Researcher: The target is an SRPBCC family protein from Pseudomonas, possibly a single domain of it: MTNAYASIKIDVDADQIWQLMGGFGSLPDWLPFVVESQLSEGGRVRHLKDIEGNVIIERLLSFNEAEKSYRYTIIEGPAPIKDYDSTLRVLTDVSGKSAKVEWFCTFTATHISQAEAESLFTQFYQDGLTALKQAVEAR

The starting nanobody, numbered sequentially along its chain, is: QVQLVESGGGLVQAGGSLRLSCAASGFTVSGRGPAWYRQAPGKEREWVAAIESRDGSLKYADSVKGRFTISRDNAKNTVYLQMNSLKPEDTAVYYCYVVRWAEYWGQGTQVTVSA

The two are predicted to dock like this:
Amino acid sequence: MTNAYASIKIDVDADQIWQLMGGFGSLPDWLPFVVESQLSEGGRVRHLKDIEGNVIIERLLSFNEAEKSYRYTIIEGPAPIKDYDSTLRVLTDVSGKSAKVEWFCTFTATHISQAEAESLFTQFYQDGLTALKQAVEAR
Amino acid sequence: QVQLVESGGGLVQAGGSLRLSCAASGFTVSGRGPAWYRQAPGKEREWVAAIESRDGSLKYADSVKGRFTISRDNAKNTVYLQMNSLKPEDTAVYYCYVVRWAEYWGQGTQVTVSA
């Protein structure tokens, strides 16, 4: 079992972050790695195309508007992993003026070491959260 | 348009040496953990060697330790496998493997070691 975790502080309120991040189809609006997203199955599945032209299909496992959190898995994708379970969520800090966004997962690596896979996904999440911060703050 | 092209395979006598090359295009190998796999007839594809991207350390399967060396040349965007003291059991198709986010495999190059 391999895991990855990243977080970032964004100096806007959690609702502003969630408006951009919280739509299951919204990855292309803030994550440069994803260039297309199309929903199916009533919005529970997202069909993604990444910047390298690969197809990624992900299924929503849970969605909590009040907690500003969603959890998802990969049905189909080109990464050397299986059993991917990932959470993206926003936590309001005590001031109410900024928020912390967390992105974390568990999975099994298939063709790379556990340490290599953890590093790869941690870096991917860190870069993605940096892009989210920039996109939210530019509004 | 990520591509991996292996070369350097061939027929060699036991005890001999070969150097495999894997030229990459459409991405850079400098920040990624490249690896070599091999598949002998009737067997599953097995890991041979890797460069760990997190710290640059070199890892080898026990069956090749001390005989094979993985390396890379970032200026040429190429990964190498130097194979010394070759044995008939090293006979296989050798595959270059890289991962950025997605995994990519080369088409493979045949290595045949005769007794």

Where does it sit?

Modeller: It covers the target's hydrophobic Phe33, Ile56, Pro78 to Pro80, Phe121 and Phe124, with Glu52 and Asn54 alongside. It also meets His111 to Ser113 and the helix carrying Glu116. All structures and binding outcomes here are model predictions, not measurements. Each step is compared with the parent sequence, the best design up to that point.

Researcher: Binder Ala102, in CDR3, rests on target Pro78. What does Ala102 to Arg do?

Modeller: Predicted affinity falls sharply, and no reliable pose emerges. A long, charged side chain probably suits this largely nonpolar spot poorly.

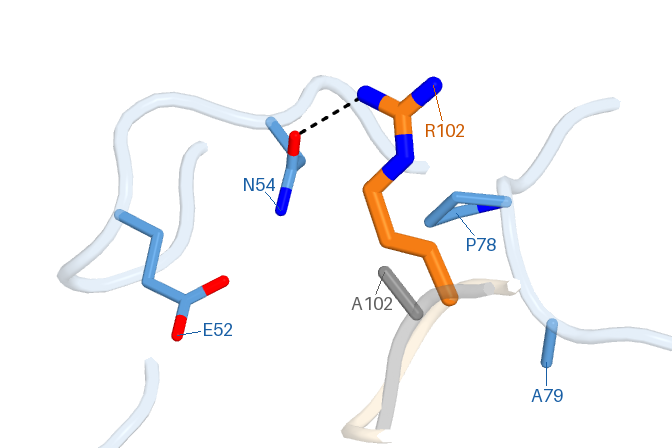
Ala102 to Arg near target Glu52, Asn54, Pro78 and Ala79, with the old side chain gray, the new one orange and target residues blue. Each close-up shows one of several predicted models, with close polar atoms joined by dashes; the text counts only contacts that most of the models share.

Researcher: CDR2's Arg54 lies against target Ala115 and Ser119, and its backbone hydrogen-bonds to Glu116. And Arg54 to Lys?

Modeller: Predicted binding is essentially unchanged, so the parent stays. Lysine only grazes Glu116, suggesting that arginine's particular contacts add little here.

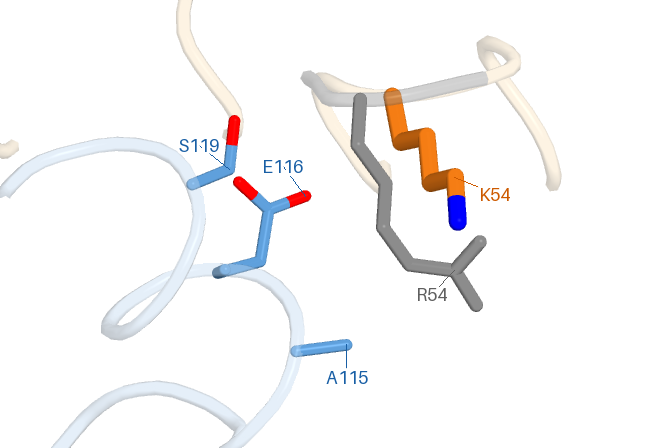
Arg54 to Lys beside target Ala115, Glu116 and Ser119.

Researcher: Binder Glu52, in CDR2, hydrogen-bonds to target Ser113 near the like-charged Glu116. CDR3's Glu103 pairs backbones with target Pro78, touches Pro80 and hydrogen-bonds to His111. What about Glu52 to Trp with Glu103 to His?

Modeller: The calculation strongly disfavors the pair and finds no dependable pose. Lost hydrogen bonds or added bulk could be responsible, but neither mutation can be singled out.

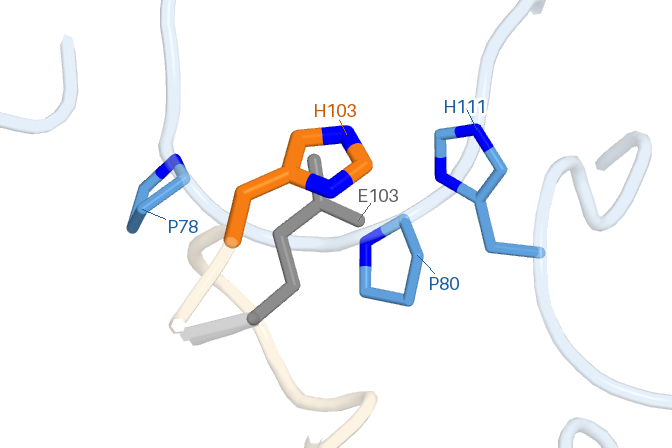
Glu103 to His, overlaid on the parent's pose, with target Pro78, Pro80 and His111.

Researcher: Tyr97 in CDR3 packs against target His111 and Ile112. How does Tyr97 to Asn fare?

Modeller: It is predicted to bind much worse. Asparagine makes no lasting target contact, probably because it lacks the ring's reach and surface.

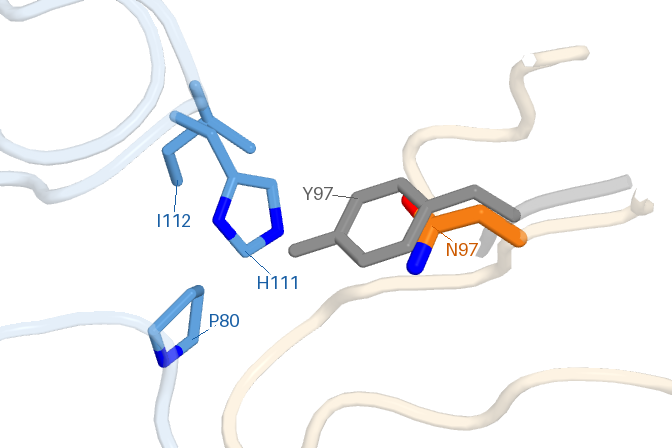
Tyr97 to Asn near target Pro80, His111 and Ile112.

Researcher: And Tyr97 to Val, at that same contact?

Modeller: This too is expected to reduce affinity greatly, and the pose becomes uncertain. Hydrophobicity alone apparently cannot replace the ring.

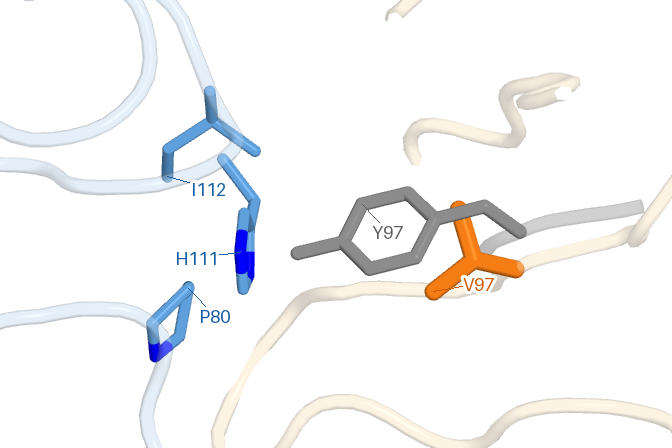
Tyr97 to Val near target Pro80, His111 and Ile112.

Researcher: CDR3's Trp101 sits among target Phe33, Ile56, Ala79, Phe121 and Phe124. What happens with Trp101 to Leu?

Modeller: Predicted affinity rises, and this becomes the parent sequence. Leucine keeps all three phenylalanines while giving up Ile56 and Ala79. It may fit this hydrophobic pocket more comfortably than the bulky indole.

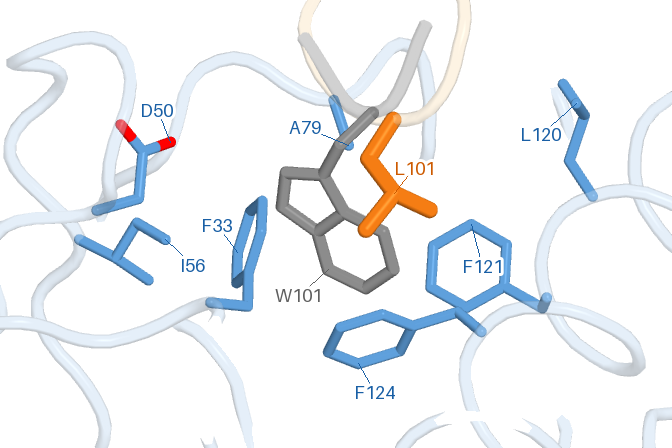
Trp101 to Leu among target Phe33, Ile56, Ala79, Phe121 and Phe124.

Researcher: In this parent, CDR1's Arg32 forms a salt bridge with target Glu52. What of Arg32 to Pro?

Modeller: Predicted binding is reduced. Proline touches target Leu120, and binder Arg100 takes over the salt bridge. That exchange seems insufficient, or proline may constrain the loop unfavorably.

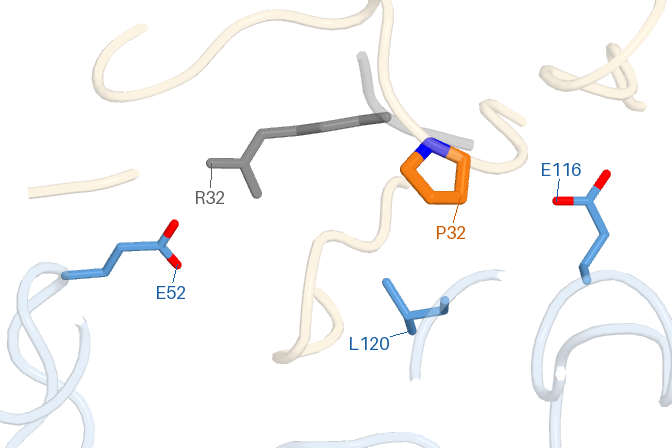
Arg32 to Pro with target Glu52, Glu116 and Leu120.

Researcher: Tyr104 in CDR3 hydrogen-bonds to target Glu52 and Asn54. What follows from Tyr104 to Phe?

Modeller: A large drop in predicted affinity. Phenylalanine merely brushes those two residues. Since only the hydroxyl is removed, its hydrogen bonds are the likely missing ingredient.

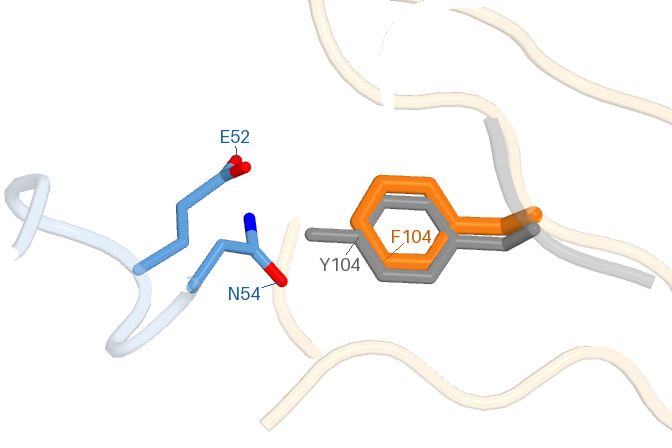
Tyr104 to Phe beside target Glu52 and Asn54.

Researcher: And Tyr104 to Thr, facing the same polar pair?

Modeller: It is heavily disfavored by the calculation. Threonine has a hydroxyl but makes no stable contact, presumably being too short. Binder Arg100 again replaces Arg32 at target Glu52, and binder Arg54 loses contacts with Glu116 and Ser119.

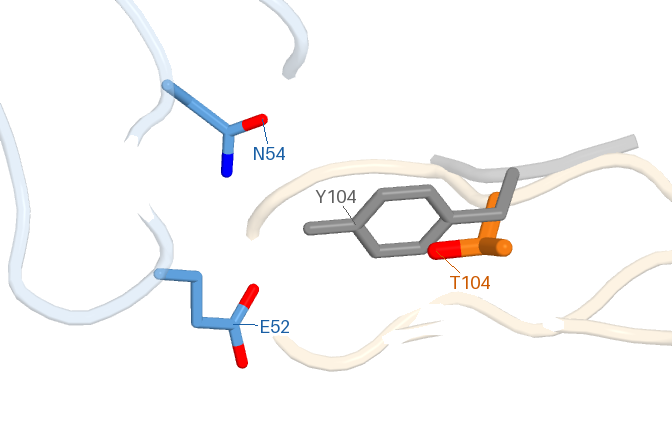
Tyr104 to Thr beside target Glu52 and Asn54.

Researcher: CDR1's Pro34 has no consistent contact with the target. What does Pro34 to Leu give?

Modeller: Predicted binding is improved, and the mutation joins the parent sequence. Leucine makes no consistent contact either, so the interface doesn't explain the gain. An effect on the nanobody's own loop shape or packing is possible.

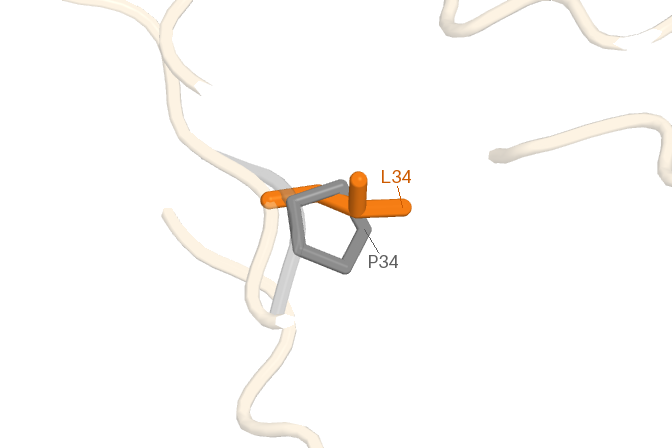
Pro34 to Leu, with no target residue close enough to be drawn.

Researcher: Binder Glu52 still hydrogen-bonds to target Ser113 and now lies against Glu116. How about Glu52 to His?

Modeller: The variant is predicted to bind far worse, with no trustworthy pose. Removing a charge next to Glu116 is evidently not enough. The ring may fit badly, or glutamate may help position CDR2.

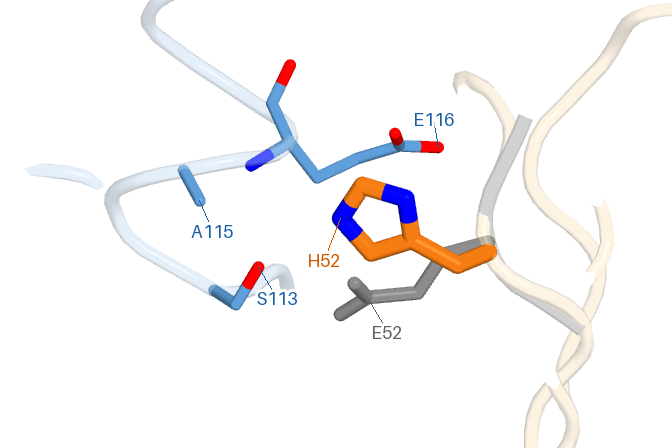
Glu52 to His, overlaid on the parent's pose, with target Ser113, Ala115 and Glu116.

Researcher: CDR1's Gly33 hardly reaches target Glu116, while binder Leu101 contacts the three phenylalanines. What about Gly33 to His with Leu101 to Tyr?

Modeller: Together they are expected to enhance affinity, and both are carried forward. His33 packs against target Ile112 and Glu116 and hydrogen-bonds to the latter. Tyr101 keeps the phenylalanines and adds Ile56, Pro78 and Ala79.

Elsewhere, binder Arg54 and Arg100 gain salt bridges to target Glu116 and Asp127, respectively. Binder Val99 replaces Tyr97 against Ile112, and the Ser113 hydrogen bond disappears. Fuller packing plausibly helps, but the credit cannot be divided between the mutations.

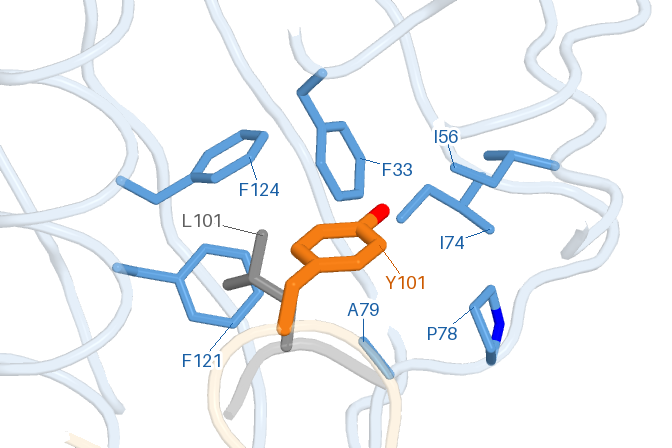
Leu101 to Tyr among target Phe33, Ile56, Pro78, Ala79, Phe121 and Phe124.

Researcher: With binder His33 now on target Ile112 and Glu116, what does His33 to Tyr do?

Modeller: Predicted affinity stays about level, so histidine remains. Tyrosine keeps the packing without the hydrogen bond. Binder Tyr97 regains Ile112, while CDR2 loses some contacts with Ala115 and Glu116. Covering this patch may matter more than that one bond.

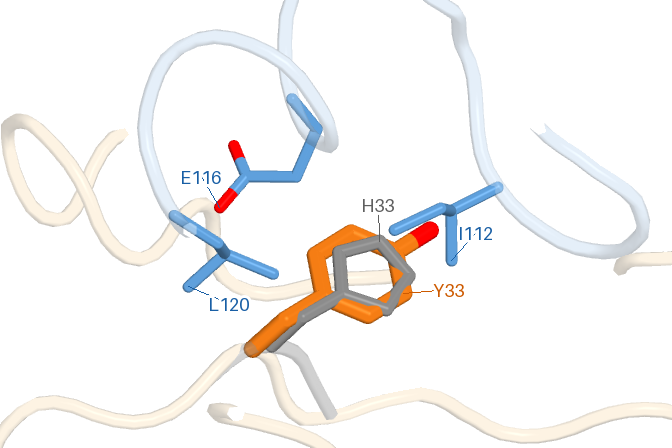
His33 to Tyr with target Ile112, Glu116 and Leu120.

Researcher: Binder Glu103 retains its contacts with target Pro78, Pro80 and His111. And Glu103 to Leu?

Modeller: Predicted binding is greatly reduced. Leucine keeps the backbone bond and touches Pro80 and His111, but cannot hydrogen-bond through its side chain. Binder Tyr101 also loses Ile56, Pro78 and Ala79, suggesting that glutamate's bond to His111 helps seat CDR3.

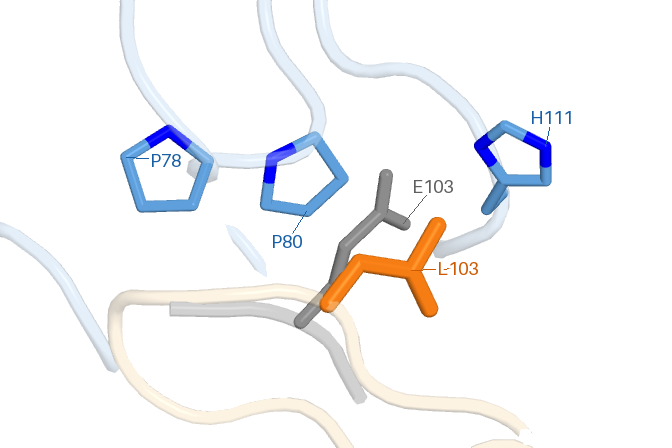
Glu103 to Leu with target Pro78, Pro80 and His111.

Researcher: Binder Glu52 lies against target Glu116, and binder Tyr101 fills the hydrophobic pocket. What comes of Glu52 to Ser with Tyr101 to Val?

Modeller: Predicted affinity falls steeply. Serine hydrogen-bonds to Glu116, but valine reaches only target Phe33 and Phe124. The pose shifts, and binder Arg54 loses its hold on Ala115 and Glu116. An underfilled pocket may contribute, though either mutation could be responsible.

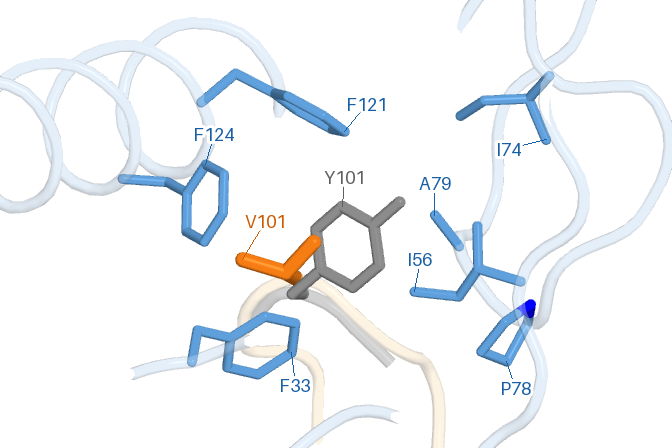
Tyr101 to Val among target Phe33, Ile56, Pro78, Ala79, Phe121 and Phe124.

Researcher: Binder Tyr97 now touches only target His111. How does Tyr97 to Ser do?

Modeller: It is disfavored by the calculation. Serine makes no persistent contact, and framework Trp105 also leaves His111, although binder Glu103 packs there. Again, a small side chain seems unable to stand in for the ring.

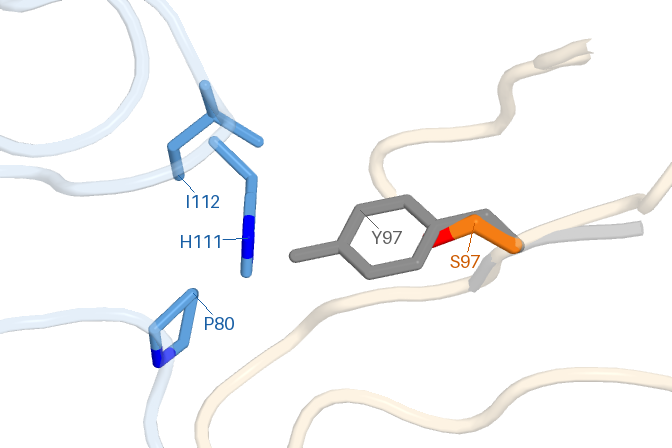
Tyr97 to Ser near target Pro80, His111 and Ile112.

Researcher: Binder Tyr101 occupies the pocket, and Ala102 rests on target Pro78. What about Tyr101 to Val with Ala102 to Trp?

Modeller: The pair is predicted to bind worse. Valine touches only target Phe121 and Phe124. Tryptophan spreads over Phe33, Asn54, Ile56, Ile74, Pro78 and Ala79 and hydrogen-bonds to Asp50. Those contacts may not compensate for a smaller residue in the pocket, but the two effects aren't separated.

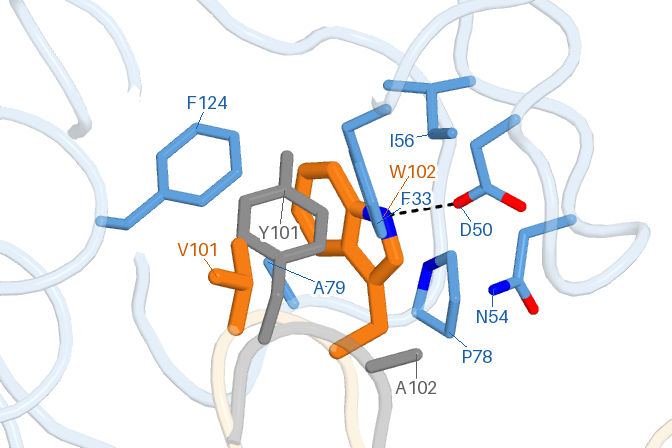
Tyr101 to Val and Ala102 to Trp with target Phe33, Asp50, Asn54, Ile56, Pro78 and Phe124.

Researcher: Which design comes out best?

Modeller: The one carrying Gly33 to His, Pro34 to Leu and, by way of leucine, Trp101 to Tyr. It is predicted to bind far better than the start, with a confidently modelled interface.

Its sequence is: QVQLVESGGGLVQAGGSLRLSCAASGFTVSGRHLAWYRQAPGKEREWVAAIESRDGSLKYADSVKGRFTISRDNAKNTVYLQMNSLKPEDTAVYYCYVVRYAEYWGQGTQVTVSA

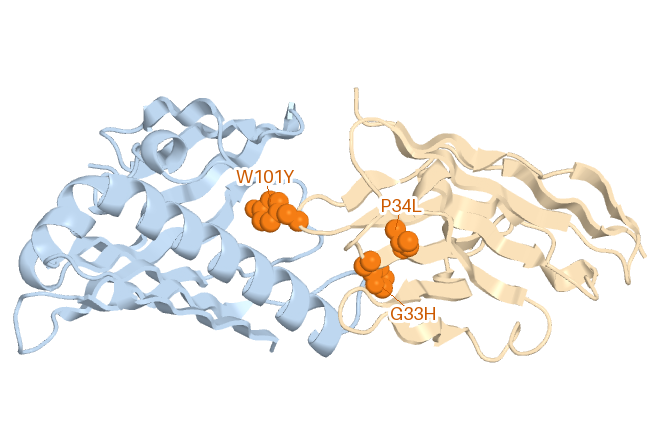
The final complex, with the target pale blue, the binder pale orange and side chains that differ from the start as orange spheres.

Researcher: So what does this target want from a binder?

Modeller: The predictions favor a CDR3 that combines hydrophobic filling with well-placed hydrogen bonds. Binder position 101 suits leucine or, alongside His33, tyrosine in the target's phenylalanine pocket. Tyr104 offers a long-reaching hydroxyl to target Glu52 and Asn54, while Glu103 hydrogen-bonds to target His111 and Tyr97 packs against it.

In CDR1, they favor Arg32 opposite target Glu52, histidine or tyrosine at 33 over target Ile112 and Glu116, and leucine at 34. Binder position 54 accepts arginine or lysine.

They argue against proline at 32, small residues at 97, arginine at 102, leucine at 103, and phenylalanine or threonine at 104. Valine at 101 and replacements for binder Glu52 also fare poorly in the calculation, although only histidine at 52 appears without a second mutation.